# Mutating a helical minibinder against an acidic site on a DUF2283 protein

The site on this bacterial DUF2283 domain-containing protein posed a mixed chemical problem. Its strands presented leucine, valine and tyrosine side chains among aspartates and glutamates, so a binder had to cover nonpolar surface beside charges that are costly to strip of water.

Target sequence: MAMQLNKQMIQACLGLSSELTKLPITHVRADYDKEADVLYLSFRKPQNATKTIESDDDILIRTDGDEIVGLTVLNAGSR

Starting 77-residue minibinder: SDPALQAVKRVLARFNVYAASGEVDRRVHGEFLREAAEARELARRIPLSSRRNARLFDRLMGRLMDALEEFAREHLQ

Predicted structure:
Amino acid sequence: MAMQLNKQMIQACLGLSSELTKLPITHVRADYDKEADVLYLSFRKPQNATKTIESDDDILIRTDGDEIVGLTVLNAGSR
Amino acid sequence: SDPALQAVKRVLARFNVYAASGEVDRRVHGEFLREAAEARELARRIPLSSRRNARLFDRLMGRLMDALEEFAREHLQ
């Protein structure tokens, strides 16, 4: 039973890696606030975002010029 | 659905982003305090839909107020 749960996690992570390697980024940090259901993503270290764009009520887009350097996703687990 | 719950989640997320930025601005901090108060007033006008959501609102509001107080103590003395 525990091995089956670990296999499902590994399968999900392999799918994630397939999508991540298509992006023009070399850094990903993910912090999940489970209680608030907010996912904080950063694509550069240090992030050094210069602007935050509030795209609708559920997404904050962190940018530096034309580059997206981070994303904050509200209600991430219920989307 | 629960507007006060969504409001406090949004204010908390926005404050966490601001606090991590390195920016220190007394006026911006005051705006977050006002937004927190507005979320609390919203909960009074439109009650949370369940006891679970009411408890979650209280916990997230507490986390927000604690973070705002800690920020002020560390940066706005």

The binder met the site with helices 1 and 3. All structures and effects on binding reported here came from computation rather than experiment.

## Step 1: L12W, A13L and L56N

In the starting binder, Leu12 grazed target Ala36, Ala13 sat against target Val38 and Leu74, and Leu56 rested on target Glu35. The triple mutant underperformed the start by a wide margin in silico and was discarded. It could not be placed reliably on the target. Crowding by the larger helix 1 side chains was plausible, although no mutation was isolated.

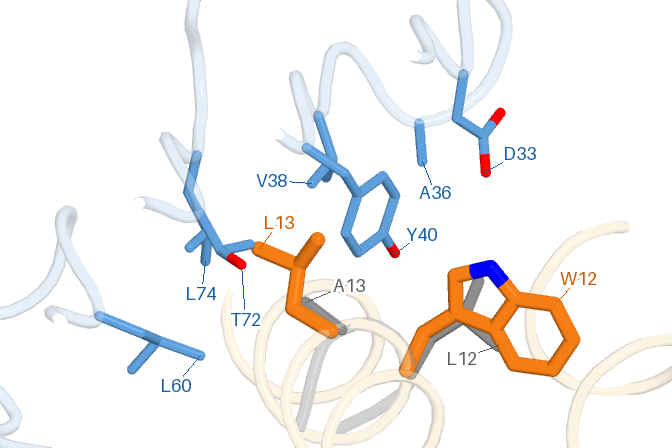
A13L and L12W are overlaid on the earlier pose near target Ala36, Val38 and Leu74, with old side chains gray, new ones orange and target residues blue. These views use one predicted model apiece and draw its polar contacts as dashes; the text follows the consensus of the predictions, so the two can differ.

## Step 2: K9E

Binder Lys9, on helix 1, lay against target Ala36. Reversing its charge was predicted to diminish binding sharply, and lysine stayed. No dependable complex emerged, probably because glutamate removed the lysine's contact and brought negative charge to an acidic surface.

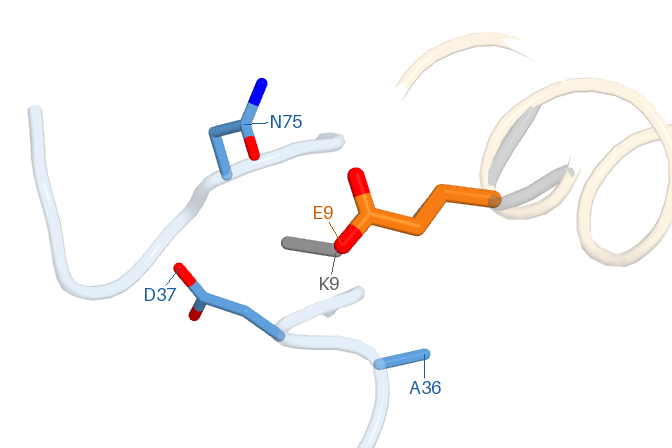
K9E is overlaid on the earlier pose beside target Ala36, Asp37 and Asn75.

## Step 3: K9Q, N16R and L68F

Binder Lys9 touched target Ala36, Asn16 lay against and hydrogen-bonded to target Tyr40, and Leu68 had no lasting target contact. This combination fell far short of the start in silico and was dropped. Its placement was uncertain. Loss of Lys9 was a likely contributor, given step 2.

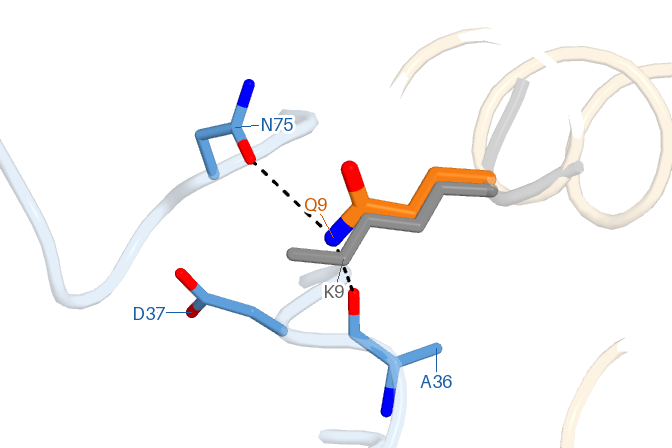
K9Q is shown with target Ala36, Asp37 and Asn75.

## Step 4: Q6E, R59K and R63I

Binder Gln6 hydrogen-bonded to target Asn75. On helix 3, Arg59 formed a salt bridge with target Glu35, and Arg63 with both Asp33 and Glu35. Predicted binding diminished greatly, leaving the start as the running best. The variant had no clear binding mode. Isoleucine cannot pair with carboxylates and Glu6 added negative charge, so poorer charge matching may have been responsible.

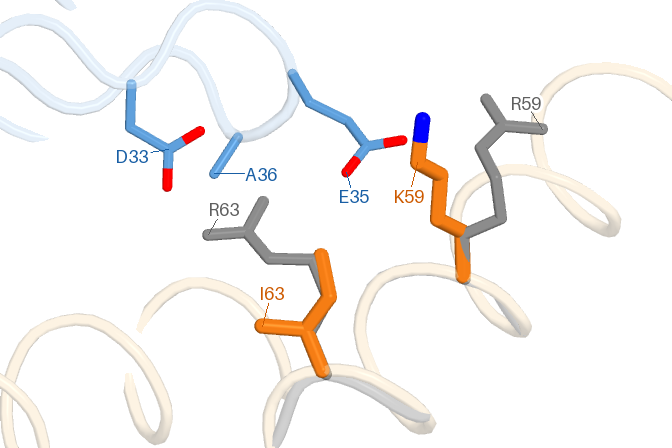
R63I and R59K are overlaid on the earlier pose near target Asp33, Glu35 and Ala36.

## Step 5: D25S, A39V and I46L

Binder Asp25 and Ile46 lay in loops and Ala39 in helix 2, none in sustained contact with the target. The variant outperformed the start in silico and became the running best. The new residues also stayed off the interface, while binder Ala13 lost its contact with target Val38. These contacts did not explain the gain.

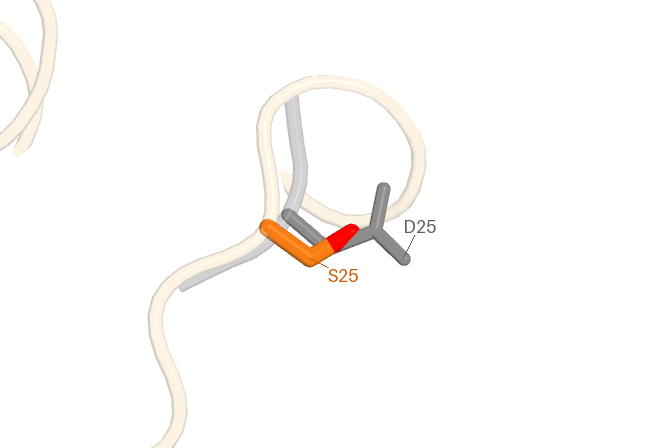
D25S is shown, with no target residue near enough to draw.

## Step 6: H29Y and R55E

Neither His29 on binder helix 2 nor Arg55 on helix 3 touched the target consistently. Together, the mutations were predicted to boost binding, and both were carried forward. Tyr29 and Glu55 made no lasting target contacts either, so any benefit was presumably indirect.

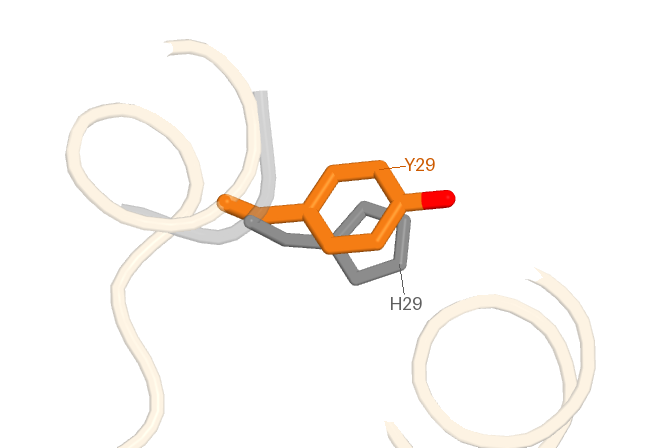
H29Y is shown, with no target residue within drawing range.

## Step 7: R10K and L12E

Binder Arg10 formed a salt bridge with target Glu54 and leaned on Leu74, while Leu12 brushed target Asp33 and Tyr40. In silico, the pair heavily underperformed the running best and was rejected. Lys10 kept both of the arginine's contacts, but Glu12 put a carboxylate close to target Asp33. That repulsion was the likelier cause, although a cost from R10K could not be excluded.

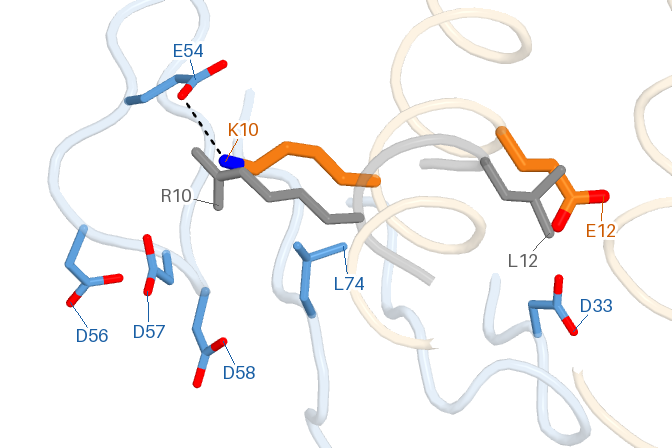
R10K and L12E are shown with target Asp33, Glu54 and Leu74.

## Step 8: N16R, V28I and R51P

Of these binder residues, only Asn16 steadily engaged the target, through packing and a hydrogen bond with Tyr40. The mutations diminished predicted binding and were not kept. Arg16 still lay against Tyr40 but exchanged the hydrogen bond for a salt bridge with target Asp31. The exchange may have been unfavorable, or Pro51 may have disturbed helix 3, since proline lacks a backbone hydrogen-bond donor.

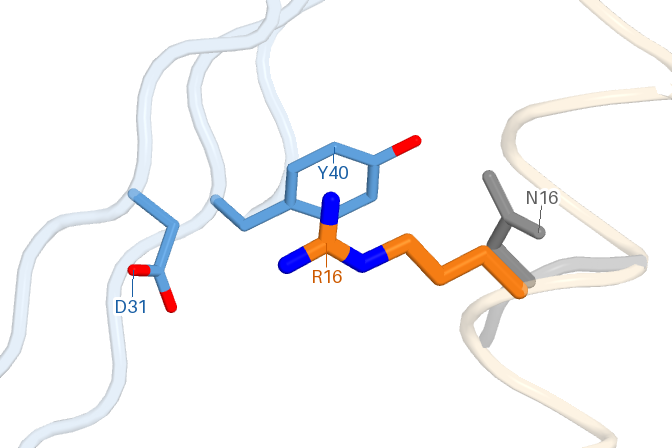
N16R is shown with target Asp31 and Tyr40.

## Step 9: A13L and L60M

Binder Ala13 sat close to target Val38 and Leu74, and binder Leu60 rested on target Glu35 and Ala36. A large loss of binding was predicted, so the running best stood. The variant lacked a reliable pose. As in step 1, leucine may have been too bulky for position 13, though methionine could also have contributed.

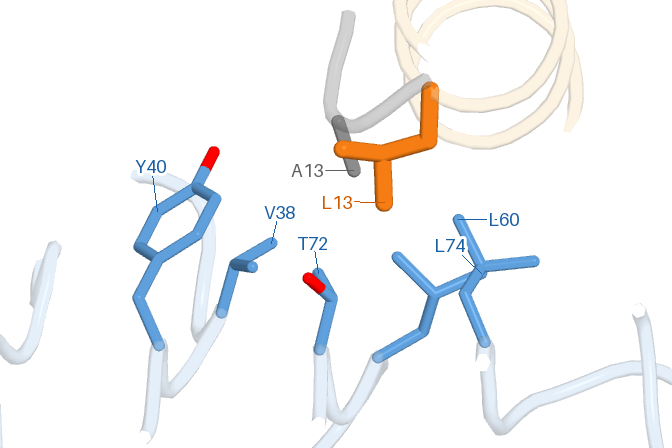
A13L is shown with target Val38, Tyr40 and Leu74.

## Step 10: L60E

Here binder Leu60, which covered target Glu35 and Ala36, was mutated alone. Glutamate underperformed severely in silico, and leucine was retained. No trustworthy arrangement was found. Replacing a nonpolar contact with a negative charge beside Glu35 probably both weakened packing and introduced repulsion.

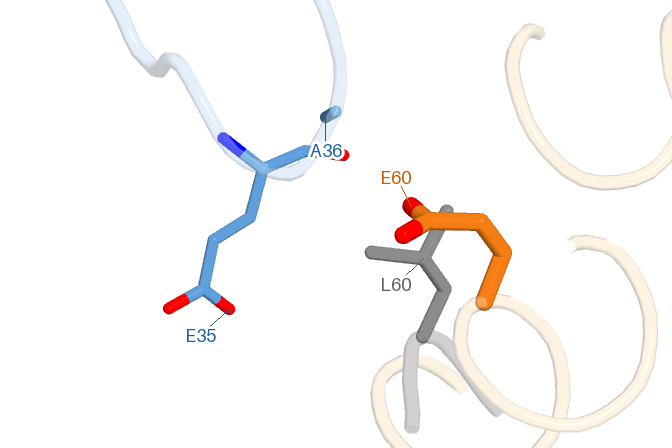
L60E is shown with target Glu35 and Ala36.

## Step 11: R10K, N16L and R59K

Binder Arg10 and Arg59 formed salt bridges with target Glu54 and Glu35, respectively, and Asn16 hydrogen-bonded to target Tyr40. Modelled binding diminished steeply, and the variant was set aside. Its interface could not be defined. Both lysines preserved charge, whereas Leu16 could not supply the hydrogen bond, but the loss could not be assigned to one mutation.

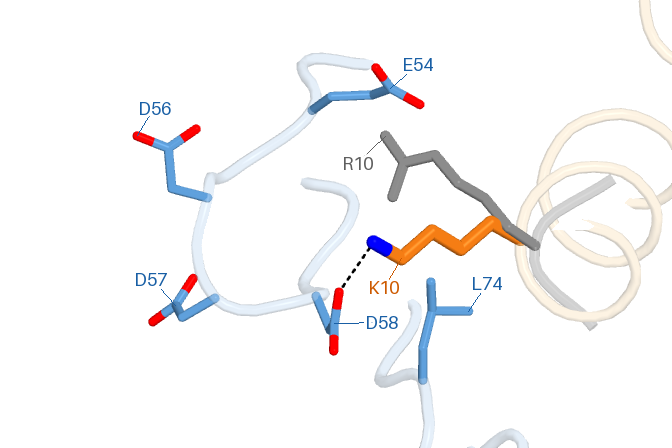
R10K is shown with target Glu54, Asp57 and Leu74.

## Step 12: V17L

Binder Val17, on helix 1, nestled against target Tyr40, Arg62 and Thr72. Leucine outperformed it in silico and entered the running best. Leu17 touched Tyr40 and Arg62 but not Thr72, and binder Lys9 gained a hydrogen bond to the backbone of target Ala36. Leucine reaches farther and favors helices more than valine does, which may have seated helix 1 better.

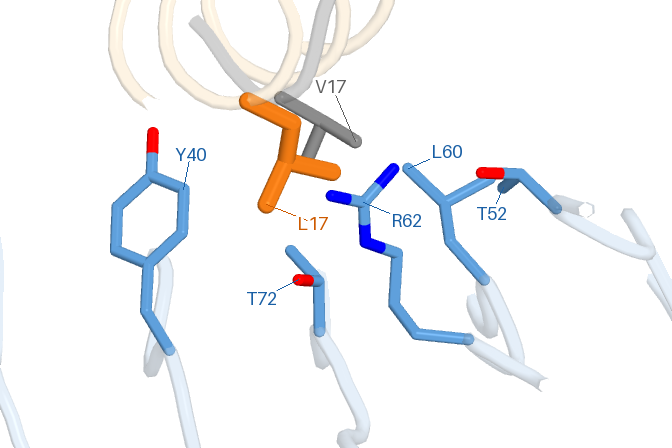
V17L is shown with target Tyr40, Arg62 and Thr72.

## Step 13: A13Y, L60M and R63H

Binder Ala13 now abutted target Tyr40, binder Leu60 covered target Glu35 and Ala36, and Arg63 paired with target Asp33 and Glu35. The variant greatly underperformed the running best in silico and went no further. It adopted no credible pose. Crowding by Tyr13 and loss of salt bridges with the mostly neutral His63 were both possible causes.

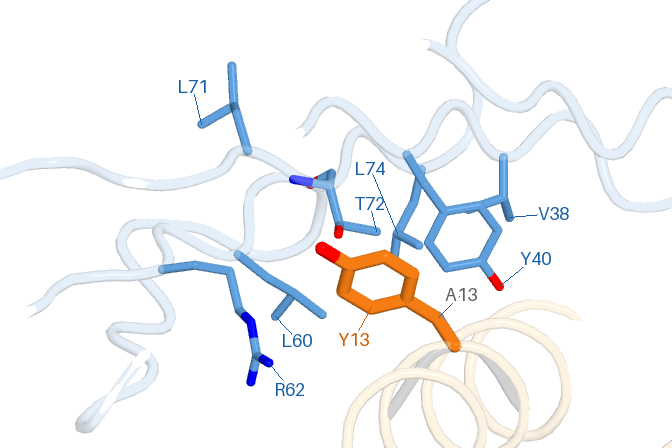
A13Y is overlaid on the earlier pose near target Val38, Tyr40 and Leu74.

## Step 14: R10F and N16S

Binder Arg10 paired with target Glu54, hydrogen-bonded to the Asp57 backbone and lay against Asp57 and Leu74. Binder Asn16 hydrogen-bonded to target Tyr40. The two mutations were predicted to diminish binding, and neither was kept. Phe10 contacted target Glu54, Leu60 and Leu74, Ser16 touched Tyr40 without a hydrogen bond, and binder Gln6 gained one to the Asp57 backbone. The new contacts apparently did not repay the polar interactions lost.

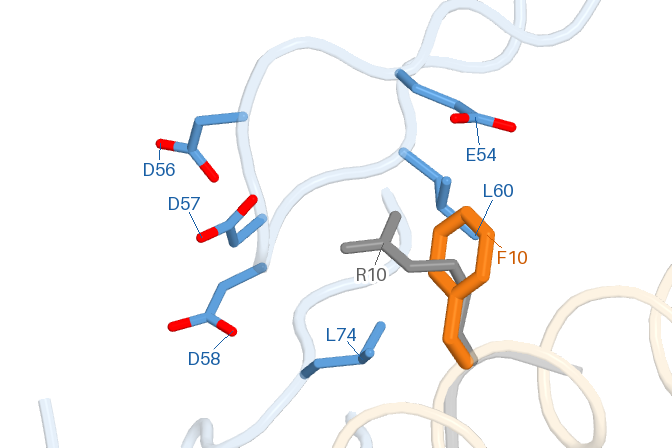
R10F is shown with target Glu54, Leu60 and Leu74.

## Step 15: Q6N and R63Q

Binder Gln6 hydrogen-bonded to target Asn75, and Arg63 bridged target Asp33 and Glu35. The running best was unchanged after this pair underperformed it drastically in silico. The variant's position on the target was unresolved. Loss of Arg63, shared with steps 4 and 13, was a likely cause, although the shorter Asn6 might also have missed its partner.

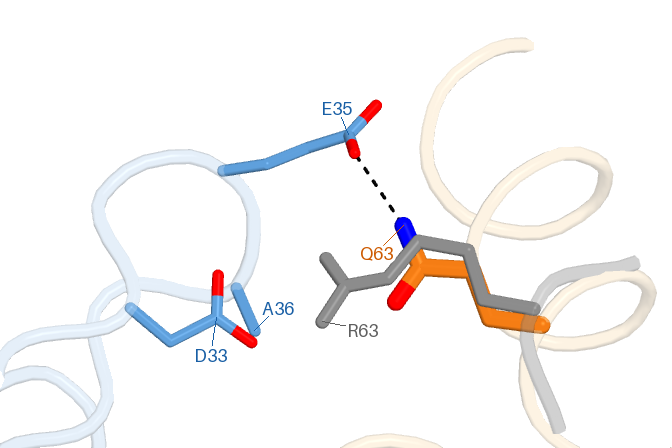
R63Q is shown with target Asp33, Glu35 and Ala36.

## Step 16: K9A

Binder Lys9 by now hydrogen-bonded to target Asn75 and the backbone of Ala36. Trimming it to alanine strongly diminished computed binding, so lysine remained. No convincing complex formed. Because alanine adds no negative charge, the result suggested that lysine's own charge and hydrogen bonds mattered, beyond any repulsion in step 2.

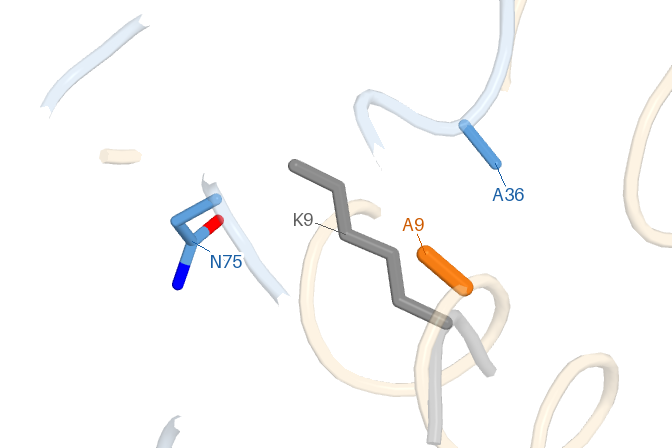
K9A is shown with target Ala36 and Asn75.

## The final design and what the target favored

The overall best design carried V17L, D25S, H29Y, A39V, I46L and R55E. It far outperformed the start in silico, and its interface was predicted with confidence.

Final sequence: SDPALQAVKRVLARFNLYAASGEVSRRVYGEFLREAAEVRELARRLPLSSRRNAELFDRLMGRLMDALEEFAREHLQ

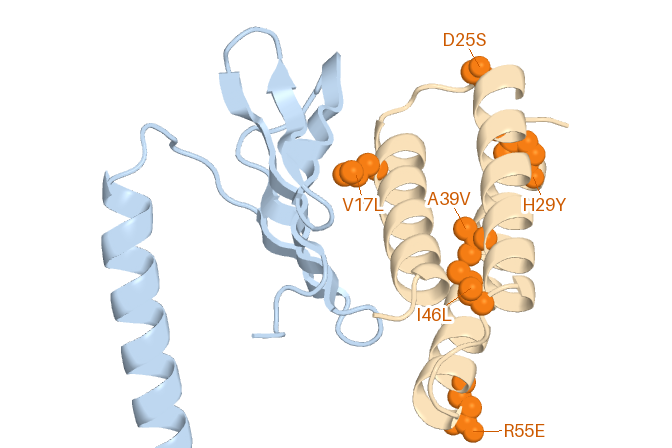
The final complex is shown with the target pale blue, the binder pale orange and side chains that differ from the start as orange spheres.

The predictions favored positive side chains facing the target's acids, around a closely packed center. On binder helix 1, Lys9 hydrogen-bonded to target Ala36 and Asn75, Gln6 also reached Asn75, and Arg10 and the untested Arg14 paired with target Glu54. Target Tyr40 was best served by a small residue at binder position 13, a hydrogen-bonding asparagine at 16 and leucine at 17. On helix 3, Arg59 and Arg63 paired with target Glu35, with Arg63 also reaching Asp33, while binder Leu56 and Leu60 supplied nonpolar packing against Glu35.

The predictions disfavored removing Lys9 or the interface arginines, enlarging Ala13, and placing glutamate at binder positions 9, 12 or 60. Only the preferences at positions 9, 17 and 60 rested on single mutations, and the others were inferred from combinations and modelled contacts.